The target is a PIN domain-containing protein from Olsenella.

Target sequence: MQRPSRLLLDTNVWINNYLGSRPGHDAARDFITFALERELELYFSISSAADIFYLLKTEFKICSRRADGGLTESAALAATNAAWACVRNMRQLAMPVGLDASDCWYADKLQVVHPDFEDDLIMAAAQRIHASYLVTEDKALIQNAVVPCASPDRLLSLLQALEA

Starting minibinder sequence: DDDDDELRQVIAPLRPLIRELREQFLRRAESGDSDDDDDDEVLAMIMELFQMVNMMRRQRVKARRRR

Backbone model:
């Protein structure tokens, strides 16, 4: 296997990296850290960025709610600022993949193979940039993808085996 | 020290959230009506934020070596 160089991480892998309570946190953190140490190129899709921000902001607001369910204006602002900080950090670790009109056209074609529009946009982006791997925890996407696709744990194991 | 500068840059935008959670913990402790499970949950969230700060700092340092 040739050494992979361009790695497109899907929405949930990025979220898992930032939220320590998620089951996939350790796998995402370890993979991203390993990739950075080996100078592999990390990517995120612009189609994911809004979802990442929204979900992180929502989780930080949940953390900030008082026992009665109330959320002060200062706590809401703090939660929003934390979500901005995470997205800013992601932009420092990874290169963005912009959306293109061809991605929507290709997603229409991919519907037959994998009937999930957002995943299909990410697959199209991965193919357009010639990603060595699309990285995801989604078992259906791994099975259906038309590009090389693996979980963070599986790909980390493969890369470590190549170094052995 | 460069590592201290990176820590300041990473923690600065997260400091308001850490402060909000710390104040929530203190208010519950002062009122005396908090449940132990509720206090443990708030403390766990604070610890997770500090772990996230440390992770972000380490990853930023590794990313900067490529540039």

Every structure and binding outcome that follows was predicted by computation, and none was measured.

We begin with E20->G/Q59->K, whose predicted effect on binding was a large reduction against the parent sequence, meaning the best design so far. Binder E20, in helix 1, had hydrogen-bonded to target S74 and rested against A75. Binder Q59, in helix 2, had hydrogen-bonded to target N17 and T33 beside L36 and L93. The mutant could not be placed reliably. Glycine removes a side chain and lysine brings a charge near two leucines, so either could have been responsible.

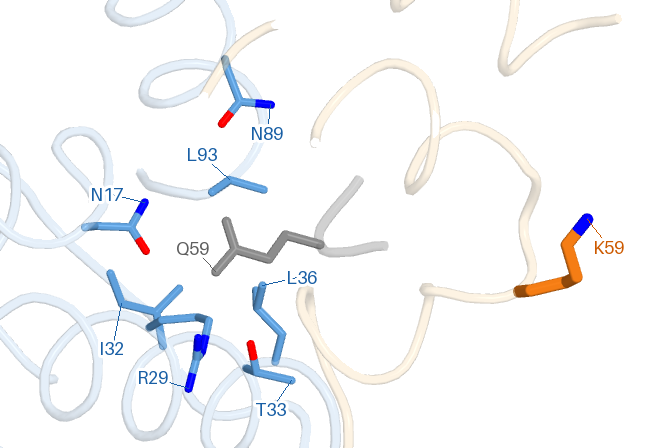
Q59->K overlaid on the earlier pose, with the old side chain in gray, the new one in orange, and target residues including N17, T33 and L36 in blue. Throughout, dashed lines are the polar contacts of just the one model drawn; the text goes by what most predictions agree on, which may be fewer bonds.

With Q59->W alone, the modelled association seemed to deteriorate sharply. No dependable pose emerged, so we cannot say what tryptophan did in place of glutamine's hydrogen bonds. Perhaps the large ring could not be accommodated as this binder sat on the target.

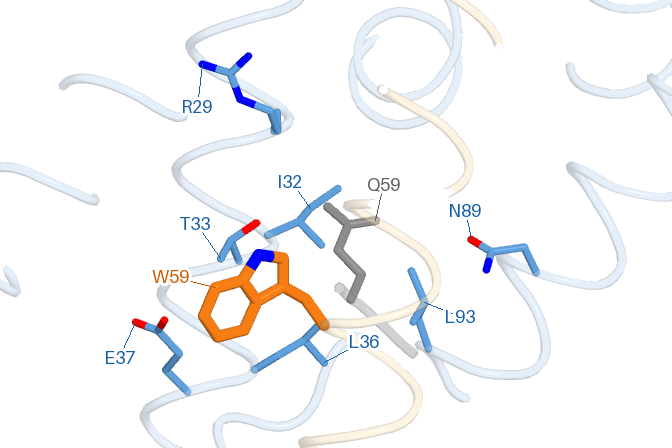
Q59->W overlaid on the earlier pose, near target T33, L36 and L93.

The sequence containing E41->R/A63->L was predicted to bind more tightly, and it became the parent sequence. In binder helix 2, E41 had lacked a stable partner, whereas arginine grazed target I62 and C63. Binder position 63 traded contact with target L93 for Q92. The pose also shifted, bringing binder E6, L17 and E48 against target R88, A75 and L19, respectively. The benefit may have come from this reseating, and neither change can claim it alone.

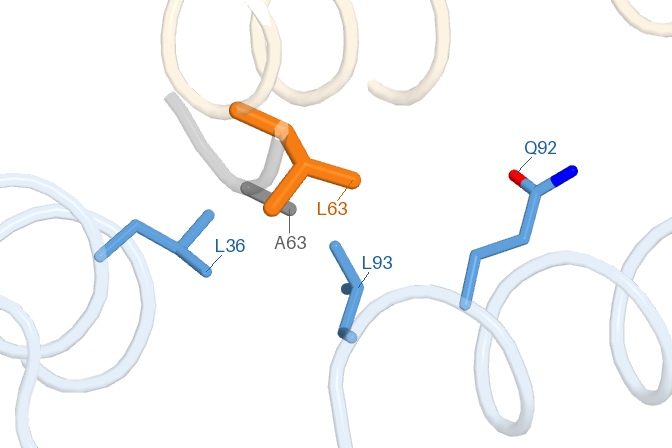
A63->L with target L36, Q92 and L93.

When we made Q9->E/E48->S, predicted binding went down, and the pose became uncertain. Binder Q9 had made a backbone hydrogen bond to target N81. Binder E48 had lain against target L19 and hydrogen-bonded to the loop at G20 and S21. Serine is probably too short to reach that loop, although the new charge at binder position 9 may also have mattered.

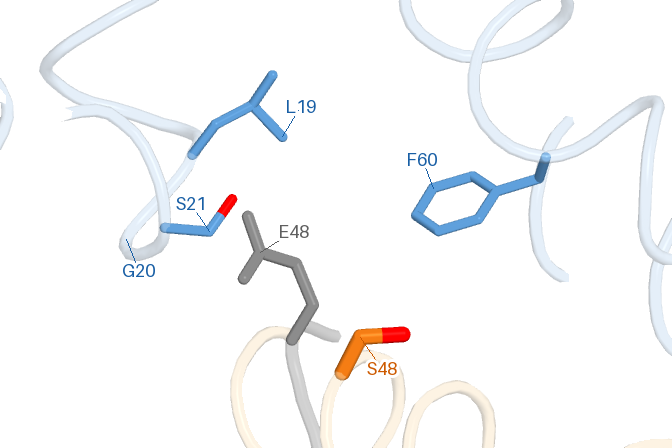
E48->S overlaid on the earlier pose, beside target L19, G20 and S21.

The computed effect of M52->L, judged against the parent sequence, was a reduction in binding. Binder M52, midway along helix 2, had nestled against target A82 and C86, and the mutant had no trustworthy placement. Both side chains are hydrophobic, which suggests that shape mattered: methionine is slender and flexible, while leucine branches.

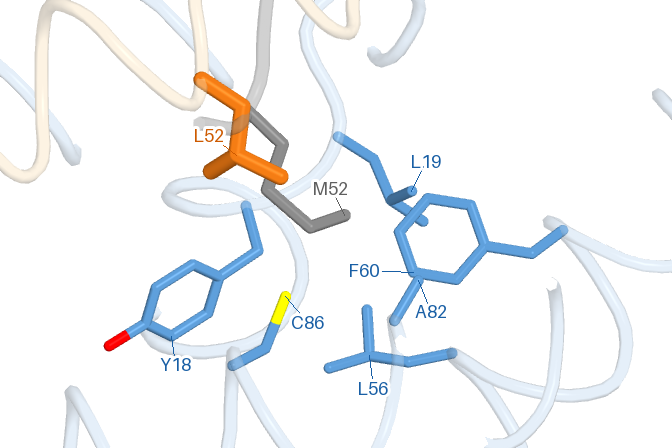
M52->L among target Y18, F60, A82 and C86.

With D38->P/D39->E/L63->K, the association seemed to weaken, and the model settled on no clear pose. Binder D38 had brushed target R66, binder D39 had formed a salt bridge with it, and binder L63 had leaned on target Q92. A stiffer backbone, a longer acid and a new positive charge arrived together, so their costs cannot be separated.

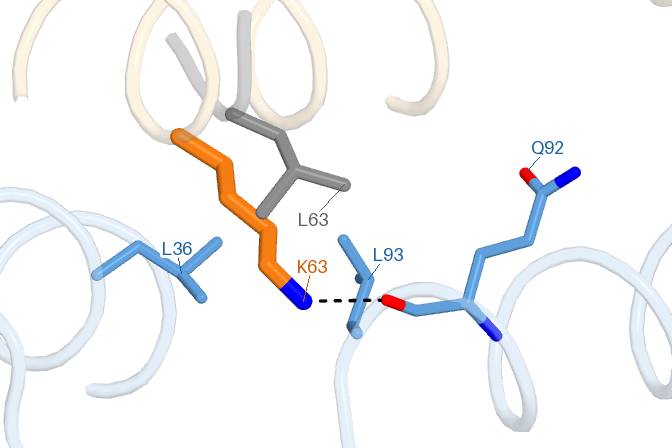
L63->K near target L36, Q92 and L93.

The mutant carrying Q24->I/K62->I was expected to bind more tightly, and both changes were kept. Binder Q24 had only skimmed target R66 and D68, while isoleucine settled against target S64. Binder K62 had touched target T33 and formed a salt bridge with E37; isoleucine gave up that bridge and lay against L36 and E37. Binder Q59 gained a hydrogen bond to target N89, while binder E6, Q9 and M45 each lost a contact. Nonpolar packing plausibly outweighed those losses, though neither isoleucine was tested alone.

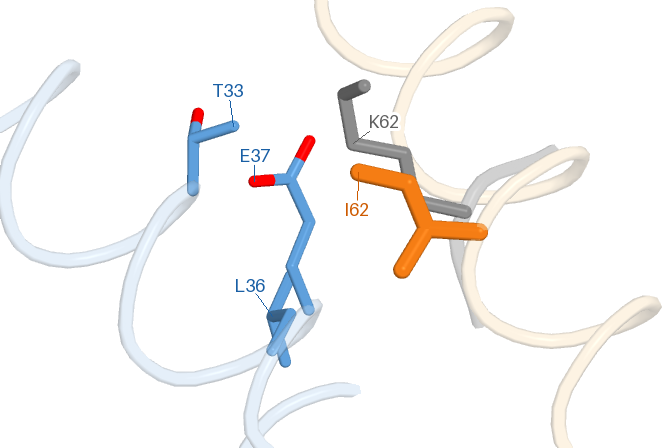
K62->I beside target T33, L36 and E37.

Making I24->M/R28->L sent predicted binding far down. In the parent sequence, binder I24 had touched target S64, and binder R28 had hydrogen-bonded to the backbone of target R65. Neither replacement held a consistent contact. Binder R41 picked up a hydrogen bond to that backbone, evidently without compensating. Leucine's side chain cannot donate such a bond, but the methionine may share the blame.

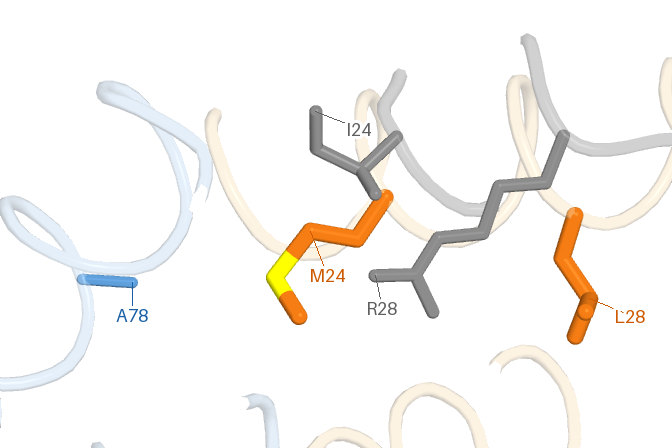
I24->M/R28->L, with the old binder overlaid on the new pose and target A78 drawn.

For L21->I, the predicted effect on binding was a reduction. Binder L21, in helix 1, had sat against target C63 and S64, and isoleucine kept no lasting contact. Binder M52 also lost target Y18, and new contacts from binder E6, Q9 and D38 did not make up the difference. Moving the branch closer to the backbone probably spoiled the fit.

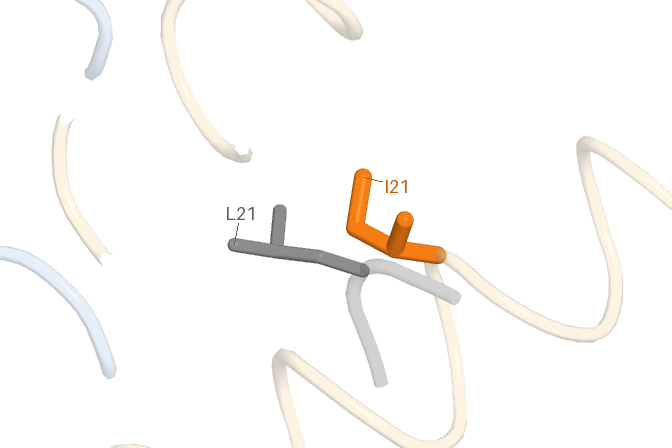
L21->I, with the old binder overlaid on the new pose and no target residue near enough to draw.

With M45->V, the modelled association seemed to deteriorate badly. Binder M45 had extended from helix 2 to target F60 and C63, and the valine mutant could not be positioned with confidence. Valine is shorter and less favorable in a helix, so it may have left this hydrophobic patch uncovered.

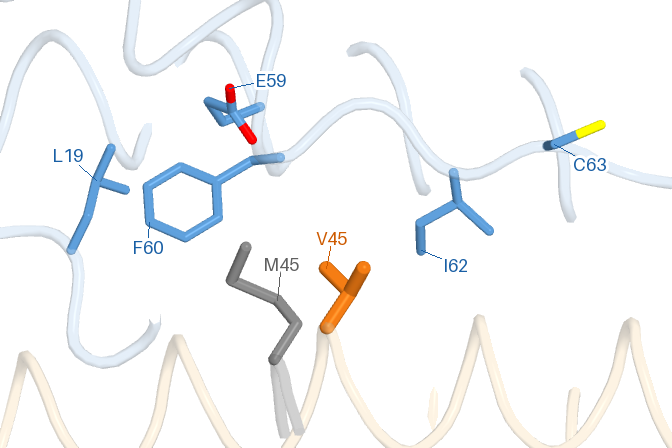
M45->V near target F60, I62 and C63.

The sequence containing P13->A bound more tightly in the prediction, and it became the parent sequence. Binder P13 had pressed against target N81 and A85, whereas alanine only lightly touched these, A82 and R88. Binder L7 gained target Q92, and binder Q59 lost target L36. The contacts hardly explain the gain; removing a proline may have let helix 1 form more regularly.

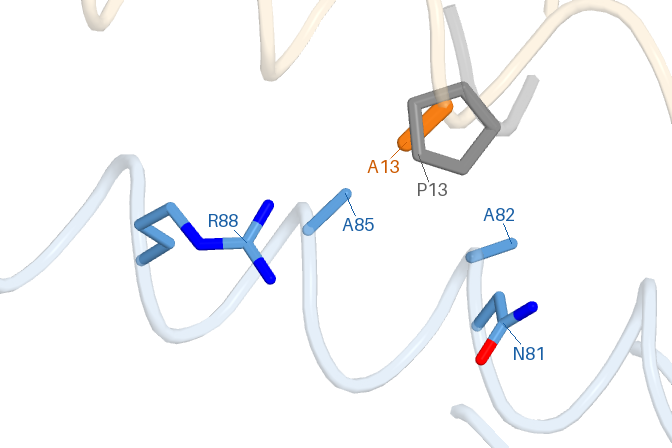
P13->A facing target N81, A82, A85 and R88.

When we made E20->D, computed binding went down. Binder E20 had hydrogen-bonded to target S74 and lain against A75, but aspartate merely grazed these and A78. Binder E48 also lost its hydrogen bond to the backbone of target G20. The charge was unchanged, so the likely problem was a side chain one carbon too short.

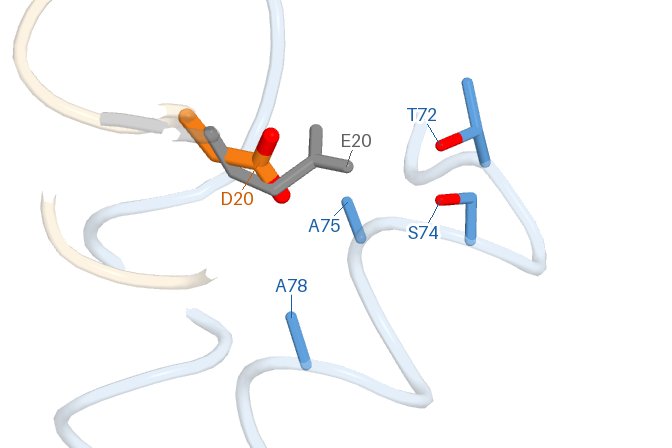
D20 replacing binder E20, near target S74, A75 and A78.

The effect of M45->E/Q51->F was a large reduction in predicted binding. Glutamate at binder position 45 kept target C63 but lost F60. Binder Q51 had skimmed target G20, and phenylalanine found no regular partner. Elsewhere, binder E6 and M56 gained contacts while L7, L17 and L21 lost some. Together with the valine result, this suggests that position 45 needed both length and hydrophobicity, although F51 may have contributed.

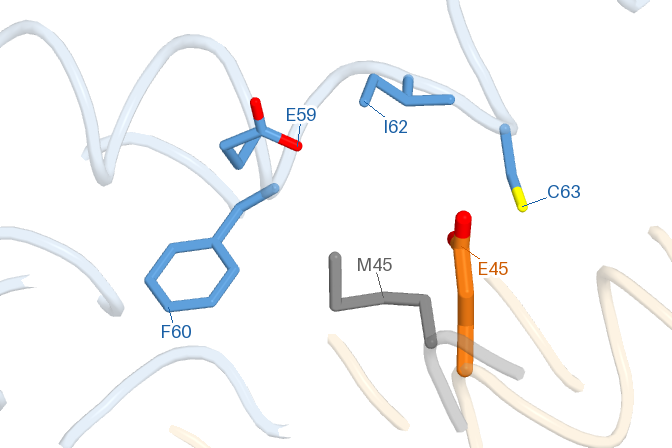
M45->E beside target E59, F60 and C63.

With Q59->W, now made in the current parent sequence, the modelled association seemed to improve, and the change was kept. Here binder Q59 had hydrogen-bonded to target N89 and touched L93. Tryptophan spread across target N17, I32, T33, L36, N89 and L93 and hydrogen-bonded to T33, despite some lost contacts at binder L7, E48 and M55. A broad ring with one hydrogen-bond donor suits such a partly polar pocket. Yet the same change had fared very poorly in the starting design. The intervening pose shift or the new binder neighbors I62 and L63 may have made room for it.

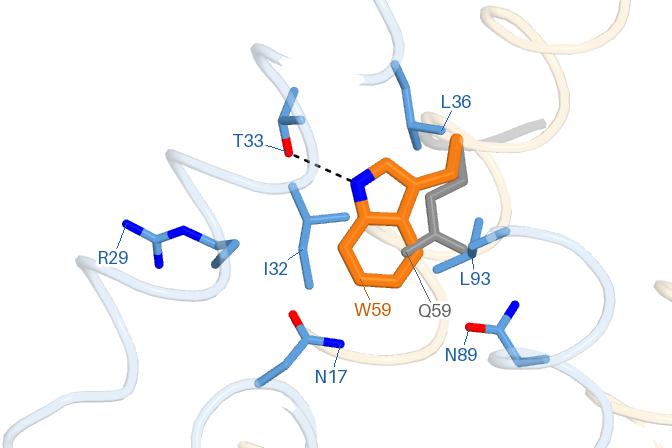
Q59->W among target N17, I32, T33, L36, N89 and L93.

The sequence containing V10->I/L17->F/V42->P was predicted to bind more tightly, and all three changes were carried forward. Binder I10 kept valine's contacts with target A85 and R88 and added N89 and Q92. Binder F17 kept leucine's contacts with target F60, A78 and A82 and added A79. Binder P42, like the valine, only brushed target C63. Binder L21 lost target S64, and binder L49 lost target F60. Larger hydrophobic side chains plausibly covered this alanine-rich helix better, but no change was isolated.

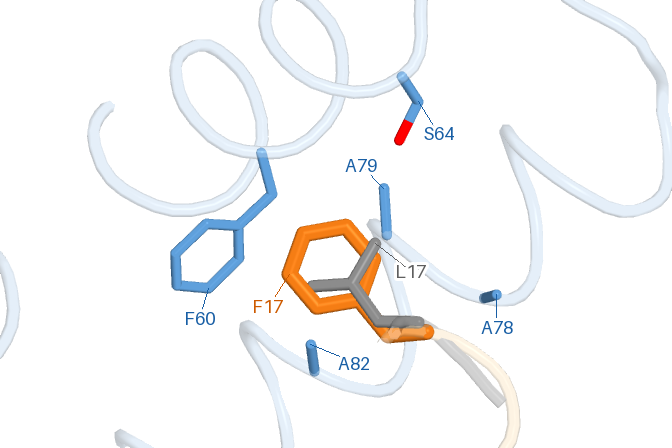
L17->F near target F60, A78, A79 and A82.

Making R28->F drove predicted binding steeply down, so the parent sequence stood. Binder R28 had hydrogen-bonded to the backbone of target R65, while phenylalanine just grazed target A67. Both hydrophobic replacements at this position thus fared badly, and this single change points to the value of a long hydrogen-bond donor reaching that loop.

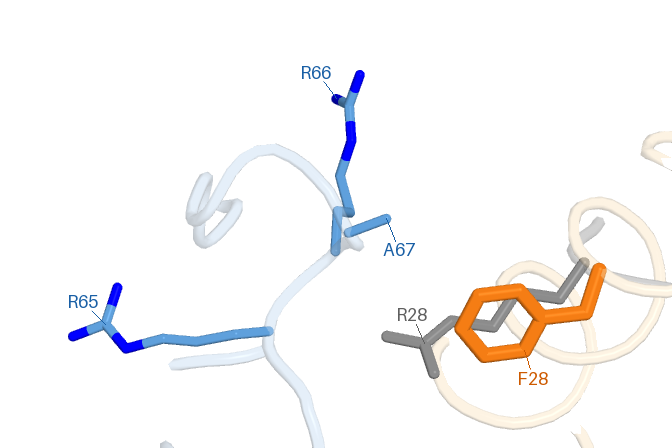
R28->F beside target R65, R66 and A67.

The best design overall therefore carried V10->I/P13->A/L17->F/Q24->I/E41->R/V42->P/Q59->W/K62->I/A63->L. It was predicted to bind far better than the starting design, with a confidently modelled interface.

Final sequence: DDDDDELRQIIAALRPFIRELREIFLRRAESGDSDDDDDDRPLAMIMELFQMVNMMRRWRVILRRRR

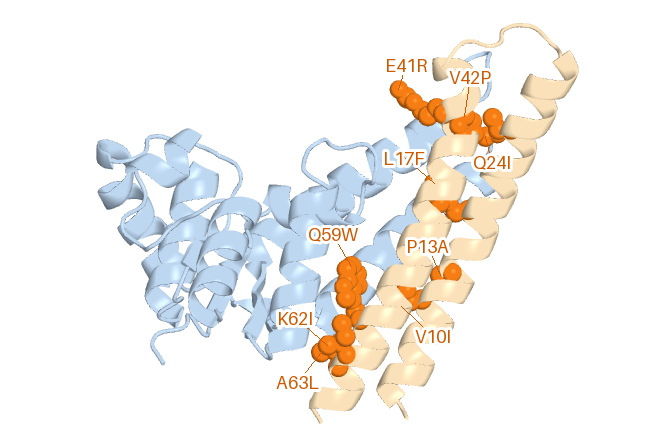
The final complex, with the target in pale blue, the binder in pale orange, and side chains that differ from the start as orange spheres.

So what does this target want? The predictions favor two helices presenting well-fitted hydrophobic side chains around target F60, C63 and the alanine-rich helix from A78 to A85. On the binder, that means methionine at 45 and 52, leucine at 21 and a helix-friendly alanine at 13. Isoleucine at 10, 24 and 62 and phenylalanine at 17 also belong to the favored design, though they were only introduced in combinations. Tryptophan at binder position 59 is favored for the pocket around target T33, L36 and L93, provided the rest of the binder accommodates it.

Around that core, the predictions favor long polar side chains on the binder: glutamate at 20 for target S74, arginine at 28 for the backbone of target R65, and probably glutamate at 48 for the loop at target G20 and S21. They argue against shortening these or making position 28 hydrophobic, against a short or charged residue at 45, and against assuming that a similar-looking branched residue will serve at 21 or 52.